The target is a YCII-related domain-containing protein from Eubacteriales: MKFIKISEHRPEFFSYLKEHPESLAGPLTEHIEWMQDLKEKGTLVDAYFLPGDGRCITIWDFKDESEVDNNILQDPMELEFTAQFFPAVPLFEHMNNAMNRKE

The starting binder is a nanobody: DVQLQASGGGSVQAGGSLRLSCVASQNISIFYLMGWYRQVPGSQRERVALVRLDRIKLAGSVEGRFTISRDNAKNSIYLQMNNLKPEDSAVYYCRAWWANSYWGQGTQVTVSS

Predicted starting complex, target first:
Amino acid sequence: MKFIKISEHRPEFFSYLKEHPESLAGPLTEHIEWMQDLKEKGTLVDAYFLPGDGRCITIWDFKDESEVDNNILQDPMELEFTAQFFPAVPLFEHMNNAMNRKE
Amino acid sequence: DVQLQASGGGSVQAGGSLRLSCVASQNISIFYLMGWYRQVPGSQRERVALVRLDRIKLAGSVEGRFTISRDNAKNSIYLQMNNLKPEDSAVYYCRAWWANSYWGQGTQVTVSS
């Protein structure tokens, strides 16, 4: 199943990081490595930052919705973001199903 | 260099409670990430709880049963574990990290049915 995660830094993130630049150096490094490992495994399908908007969009291939909570906790940067997960289907699959259905 | 001492493990029956403590050898800033992990033999260490500043996160499998807290005056974090289940049996580790990562020694939790 595909899930879209939309995440955003908490409002105080940059001011706290400027005040304590070492405080998240390790967690940030671990976050990048964790993301790269999951990208290689195909669990992370793709990742985008939205310039001007300031949010991140990541696309995940999970077995089911139960893996959402595990994803949240496994991210060492989780406390620094707000995030929402949306179940998603590929657009053309959705369109094909709608065209082939009577509903 | 920071030393972490985890304690409070033991054996309890299902439905029981335990409180784990992790004491640091020096003050650790509230801006540094701390947490609890657990591991059963043959498995990877799994994250159970995180704390930074005034924010916490618990694993979904323990939410509503476990609570993480920090006492900065005592250089300590705690894991209060209520309504324990056999699947909570593991070696529990505390961690602090910012630039470097520091781990406590494990404390065994055993929950019998």

The site joins two main stretches of the target, Arg10 to Glu30 and Asp69 to Glu80, where nonpolar Pro27, Leu73, Pro76 and Leu79 lie among acidic Glu30, Glu78 and Glu80. The nanobody's CDR1 and CDR3 loops meet the first stretch, while CDR2 and framework Arg47 reach both. Residues are numbered sequentially along each chain, not by an antibody scheme. All structures and binding outcomes here come from computation, and none has been measured.

The first trial is p.Tyr32Trp/p.Leu53Tyr/p.Trp98Tyr. Binder Tyr32 and Trp98 rest against target Ser23, and Leu53 against target Tyr16; Trp98 also shares a backbone hydrogen bond with target Gly26. The swaps are predicted to destabilize the complex severely. No reliable binding geometry emerges, so the cause is unclear, and the starting design remains the current lead.

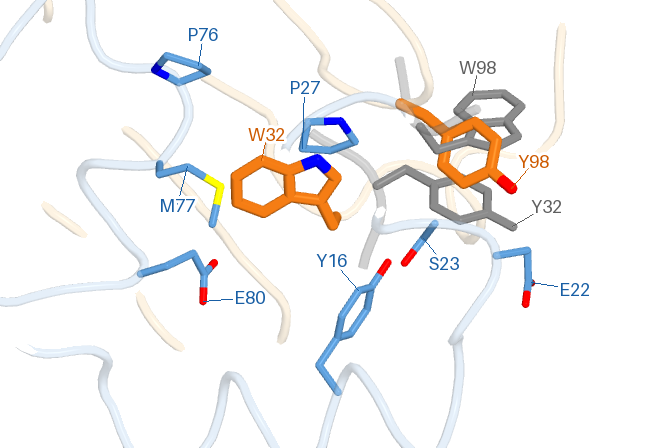
The swaps p.Tyr32Trp/p.Trp98Tyr near target Ser23 and Pro27, with old side chains gray, new ones orange and target residues blue. Here and below, any dashes link polar atoms that lie close in one sampled model; the text follows the consensus of the predictions, so the two can differ.

In p.Phe31Leu/p.Leu50Met/p.Arg95Ser, the outgoing phenylalanine contacts target Tyr16 and His20, the leucine meets target Leu79, and the arginine pairs with target Glu30. This variant is predicted to bind far worse and cannot be placed with confidence. Removing positive charge beside an acidic surface may contribute.

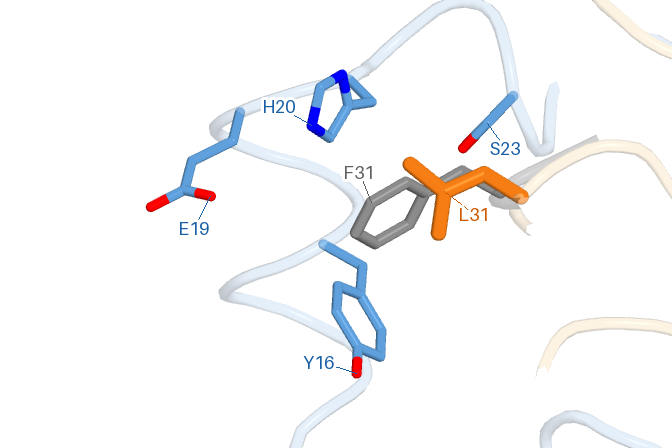
The swap p.Phe31Leu beside target Tyr16 and His20.

The trial p.Leu53Met/p.Leu58Ser/p.Trp98Asp revisits the residues touching target Tyr16, Ser23 and Gly26, and replaces binder Leu58, which grazes target Leu73. It is predicted to improve binding and becomes the current lead. Met53 and Asp98 preserve their predecessors' contacts, suggesting that position 98 can serve through its backbone without a large ring. Binder Leu50 and Lys57 gain contact with target Leu73, which may outweigh a hydrogen bond lost by binder Arg55. No single swap can be credited.

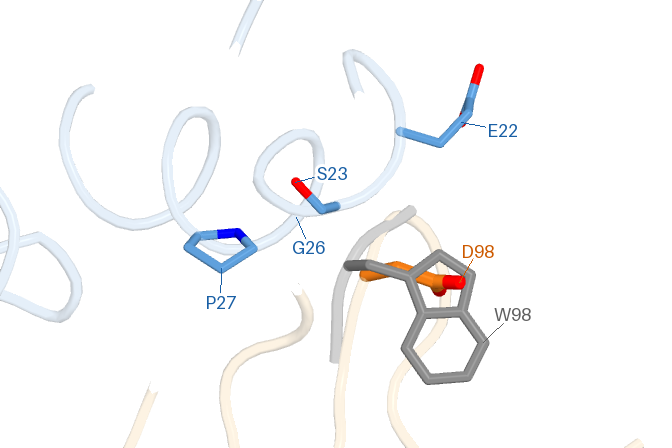
The swap p.Trp98Asp beside target Ser23 and Gly26.

Next, p.Leu50Thr/p.Arg55Ser replaces a leucine lying against target Leu73 and Leu79, and an arginine that touches target Leu79 and Arg10 and pairs with target Glu12. The combination is predicted to be strongly deleterious. No dependable arrangement results; the shorter, polar side chains plausibly leave the target's leucines poorly covered.

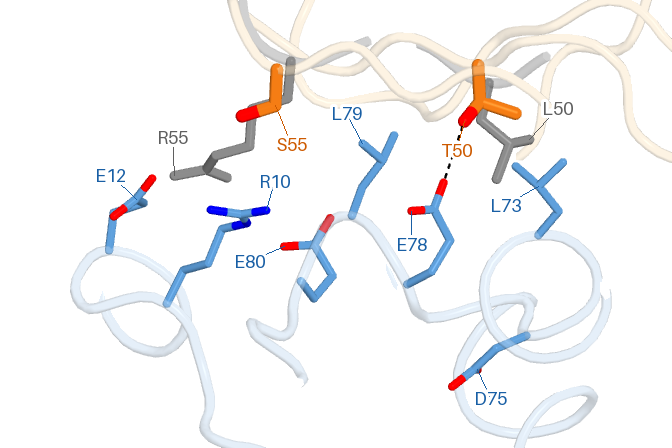
The swaps p.Leu50Thr/p.Arg55Ser with target Arg10, Leu73 and Leu79.

With p.Leu50Met/p.Lys57Ser/p.Asp98Glu, two side chains contacting target Leu73 change, along with the residue bonded to target Gly26. Binding is predicted to be greatly impaired. Ser57 hydrogen-bonds to target Glu78, but Met50 only brushes target Glu78 and Leu79, and Glu98 loses the backbone bond. The new polar contact apparently cannot repay the looser fit.

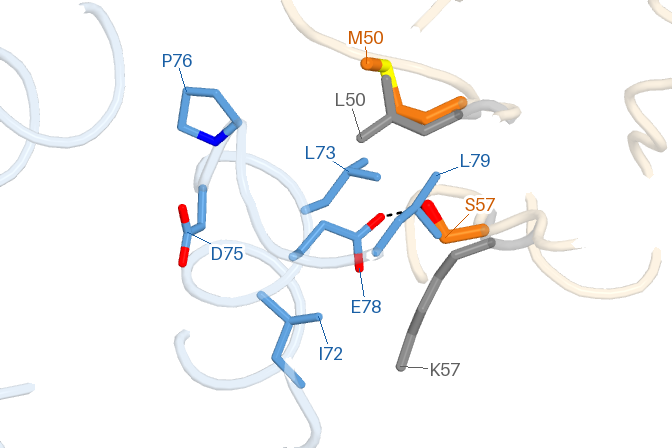
The swaps p.Leu50Met/p.Lys57Ser near target Leu73, Glu78 and Leu79.

The pair p.Arg55Glu/p.Asp98Tyr reverses a charge close to target Arg10 and Glu12 and enlarges the residue against target Ser23. It is predicted to bind much worse, with no convincing placement. Glutamate might relieve repulsion from target Arg10, but would probably be repelled by the acids nearby.

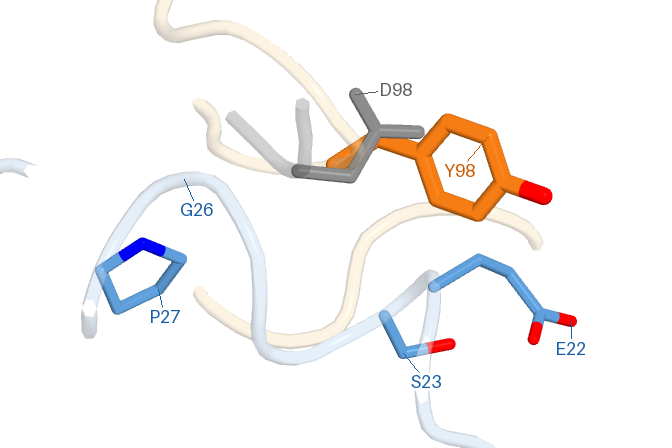
The swap p.Asp98Tyr near target Glu22, Ser23 and Gly26.

In p.Ser58Ala/p.Arg95Tyr, the old serine skims target Ile72 and Leu73, while the arginine forms a salt bridge with target Glu30. A large destabilization is predicted. Without a trustworthy structure, lost charge or an ill-fitting ring at binder position 95 remains conjecture.

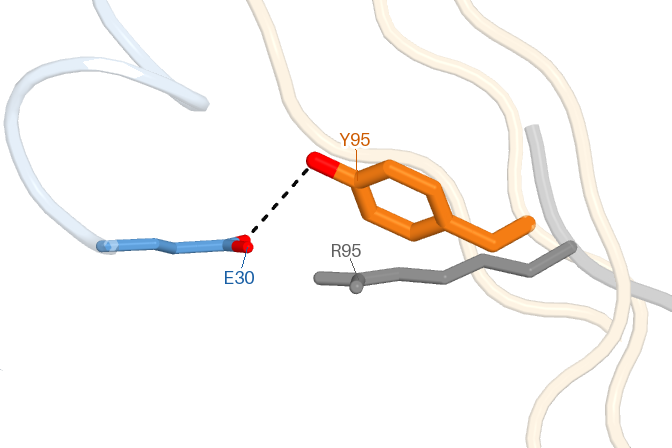
The swap p.Arg95Tyr beside target Glu30.

The trial p.Leu33Phe/p.Val51Leu/p.Arg95Asn alters that same arginine, a leucine resting on target Pro27 and a valine at the edge of target Leu79. These swaps are predicted to impair binding severely, leaving the binder's position uncertain. Crowding near the proline could compound the loss of charge.

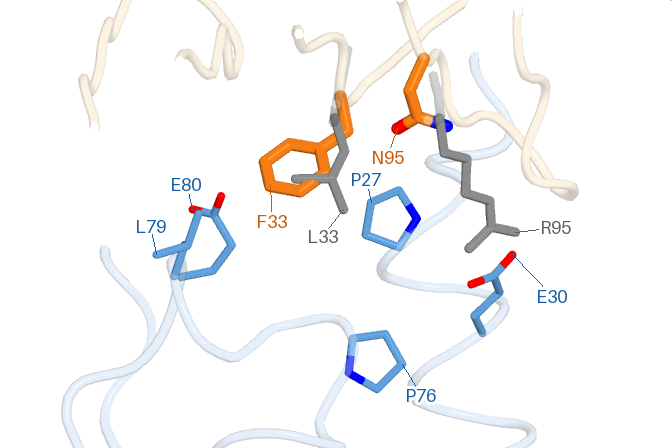
The swaps p.Leu33Phe/p.Arg95Asn with target Pro27, Glu30 and Pro76.

In p.Ser58Tyr/p.Trp97Lys/p.Asp98Gly, the peripheral serine changes together with a tryptophan covering target Gly26 and Pro27 and the aspartate bonded to that glycine. The set is predicted to be highly deleterious, and no credible complex forms. Lysine probably cannot replace a broad ring against this helix, and glycine may loosen CDR3.

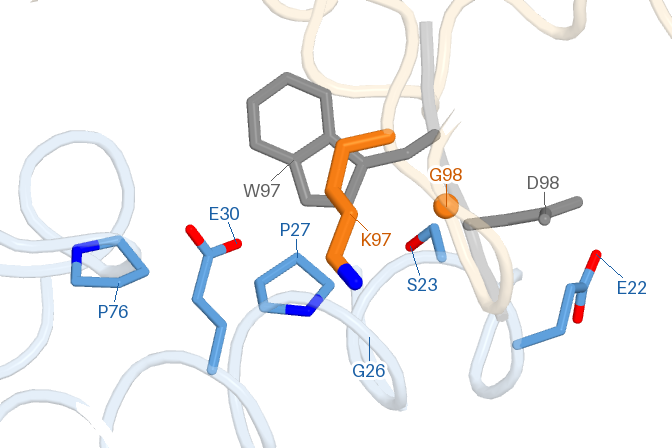
The swaps p.Trp97Lys/p.Asp98Gly near target Gly26 and Pro27.

The trial p.Phe31Ser/p.Val51Thr removes a ring that contacts target Tyr16 and His20, and replaces the valine grazing target Leu79. It is predicted to stabilize the complex, and both swaps join the current lead. Neither new residue makes much contact. Elsewhere, binder Trp97 gains target Glu30 and Pro76, and binder Arg55 recovers its hydrogen bond to the backbone of target Leu79. The interface seems to settle more favorably, although binder Tyr32 loses its contact with target Ser23, and binder Arg55 and Arg95 lose salt bridges to target Glu12 and Glu30, respectively.

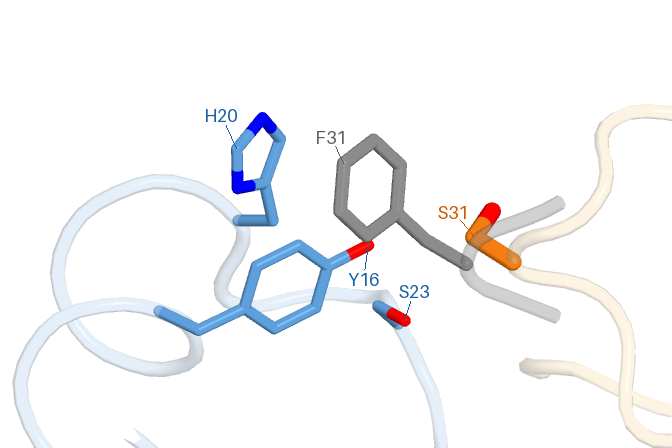
The swap p.Phe31Ser with target Tyr16, His20 and Ser23.

Next, p.Ser31Arg/p.Leu50Phe changes a serine lightly touching target Tyr16 and Ser23, and the leucine on target Leu73 and Leu79. The variant is predicted to bind worse. Arg31 settles against target Ser23 and Phe50 adds target Glu78, but binder Arg47 loses its salt bridge to target Glu30, possibly a greater cost than the added contacts repay.

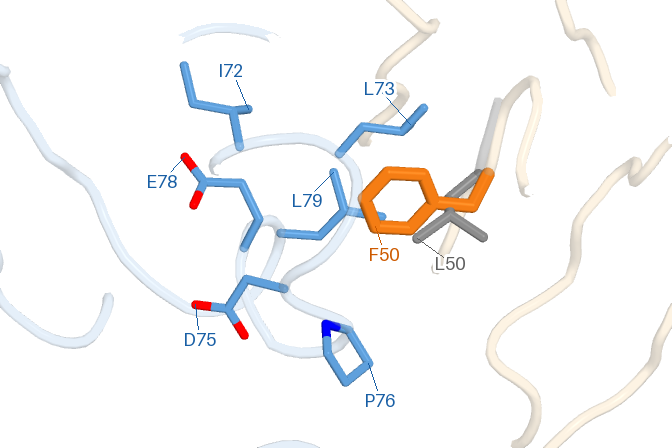
The swap p.Leu50Phe among target Leu73, Glu78 and Leu79.

The swaps p.Leu50His/p.Arg55Ala/p.Asp98Pro affect that leucine, an arginine now bonded to target Leu79 and Glu80, and the backbone partner of target Gly26. Together they are predicted to destabilize the complex greatly. Pro98 retains the backbone bond and His50 gains a hydrogen bond to target Glu78, but Ala55 merely touches target Leu79. Losing the arginine's polar links, along with binder Arg47's bond to target Gln74, is a likely cause.

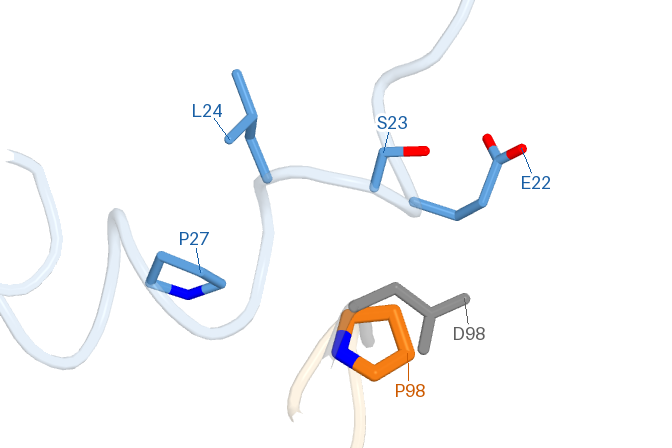
The swap p.Asp98Pro near target Ser23 and Pro27.

In p.Leu50Tyr/p.Ile56Leu/p.Ala99Asn, the same leucine changes alongside an isoleucine just reaching target Leu79 and an alanine skirting target Glu22, Ala25 and Gly26. Much worse binding is predicted. Tyr50 hydrogen-bonds to target Ile72 and Glu78, and Asn99 meets target Ala25. However, binder positions 50 and 57 both release target Leu73 and the binder's Arg47 salt bridge disappears, which probably outweighs those gains.

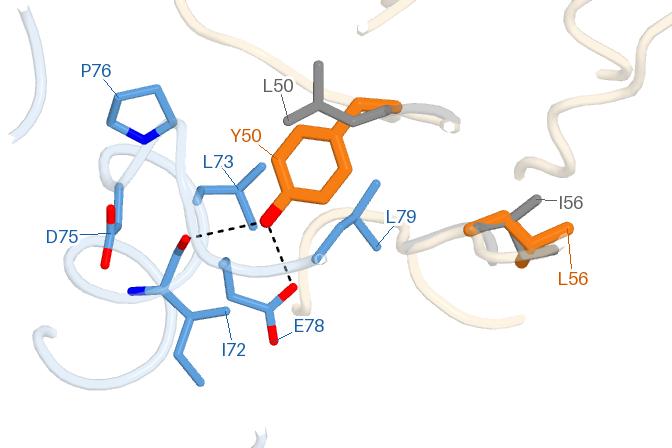
The swaps p.Leu50Tyr/p.Ile56Leu with target Ile72, Glu78 and Leu79.

The pair p.Leu33Ile/p.Leu50Phe replaces one leucine on target Pro27 and Pro76 and another on target Leu73 and Leu79. It is predicted to impair binding sharply. Ile33 trades target Pro76 for Leu24, while Phe50 keeps both leucine contacts. Target Glu30 pairs with binder Arg95 instead of Arg47, suggesting that these salt bridges are not interchangeable.

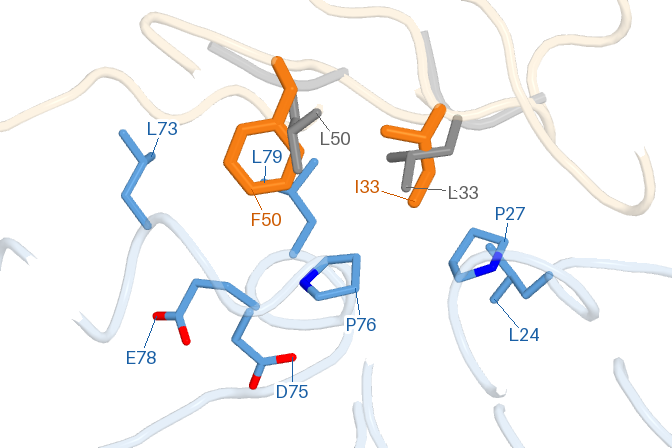
The swaps p.Leu33Ile/p.Leu50Phe near target Pro27, Leu73 and Pro76.

With p.Arg55Glu/p.Trp97Leu/p.Ala99Tyr, the changes fall on the partner of target Glu80, the ring spanning target Gly26, Pro27, Glu30 and Pro76, and the alanine near target Ala25. The effect is predicted to be severely deleterious, with no well-defined complex. Charge repulsion and a smaller nonpolar surface are both reasonable explanations.

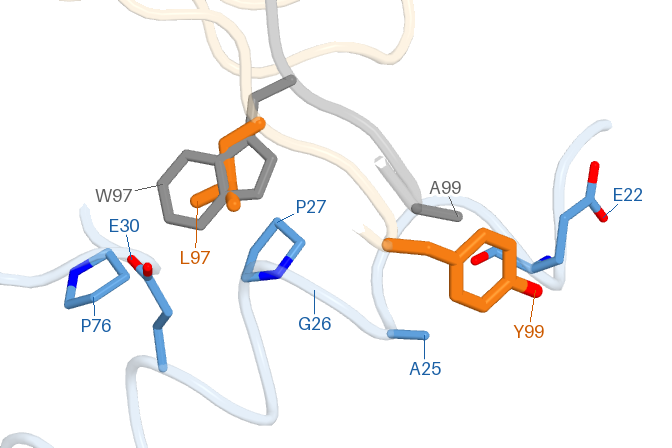
The swaps p.Trp97Leu/p.Ala99Tyr with target Ala25, Pro27 and Glu30.

The trial p.Leu33Ile/p.Leu50Phe/p.Arg52Tyr combines the earlier leucine swaps with replacement of an arginine that hydrogen-bonds to target Ser23, touches target Leu24 and pairs with target Glu80. It is predicted to bind far worse than the current lead. Unlike the leucine pair alone, it yields no reliable placement, suggesting that Arg52 helps orient the binder.

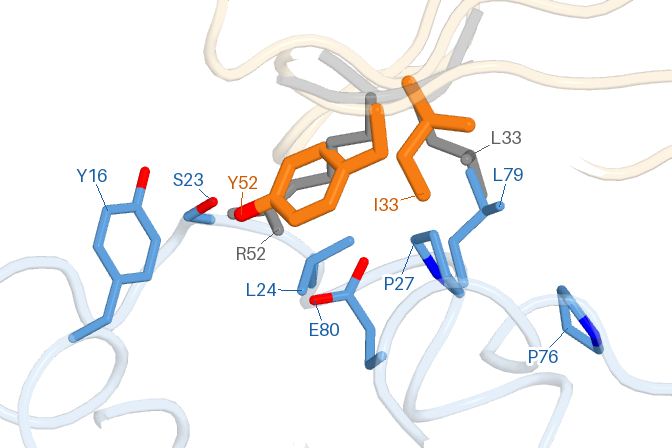
The swaps p.Leu33Ile/p.Arg52Tyr, overlaid on the earlier design's pose, near target Ser23, Leu24 and Glu80.

The best design overall carries p.Phe31Ser/p.Val51Thr/p.Leu53Met/p.Leu58Ser/p.Trp98Asp and is predicted to bind better than the start, with moderate confidence in its modelled interface: DVQLQASGGGSVQAGGSLRLSCVASQNISISYLMGWYRQVPGSQRERVALTRMDRIKSAGSVEGRFTISRDNAKNSIYLQMNNLKPEDSAVYYCRAWDANSYWGQGTQVTVSS

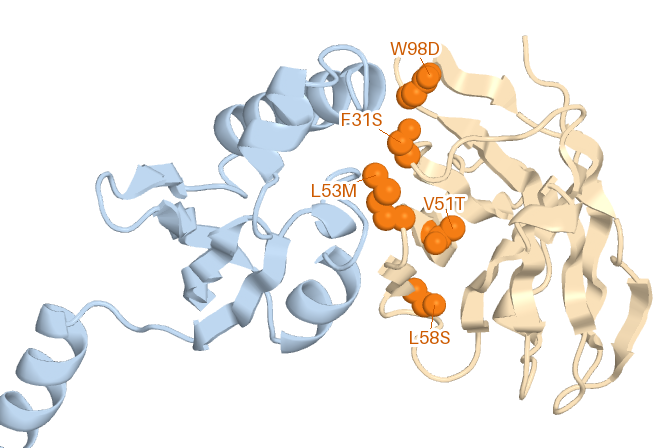
The whole final complex, with the target pale blue, the binder pale orange and side chains that differ from the start as orange spheres.

The predictions favor a binder with closely fitted nonpolar contacts: Leu33 on target Pro27 and Pro76, Leu50 on target Leu73 and Leu79, and the broad ring of Trp97 across target Gly26 and both prolines. Around these they favor long, positive side chains, with Arg47 engaging target Glu30 and the backbone of target Leu73 and Gln74, Arg52 and Arg55 engaging target Glu80, and Lys57 lying along target Leu73 and Glu78. At the margins, they accept serine at binder positions 31 and 58, methionine at 53, and aspartate at 98 with its backbone bond intact.

They disfavor rings or short polar residues at binder position 50, a smaller residue at 97, and removal of the arginines at 52, 55 or 95, although the last forms no salt bridge in the best design. Because every trial combines swaps, these preferences are inferences. Across them, preserving the existing nonpolar fit and arginine bonds is predicted to matter more than adding new hydrogen bonds.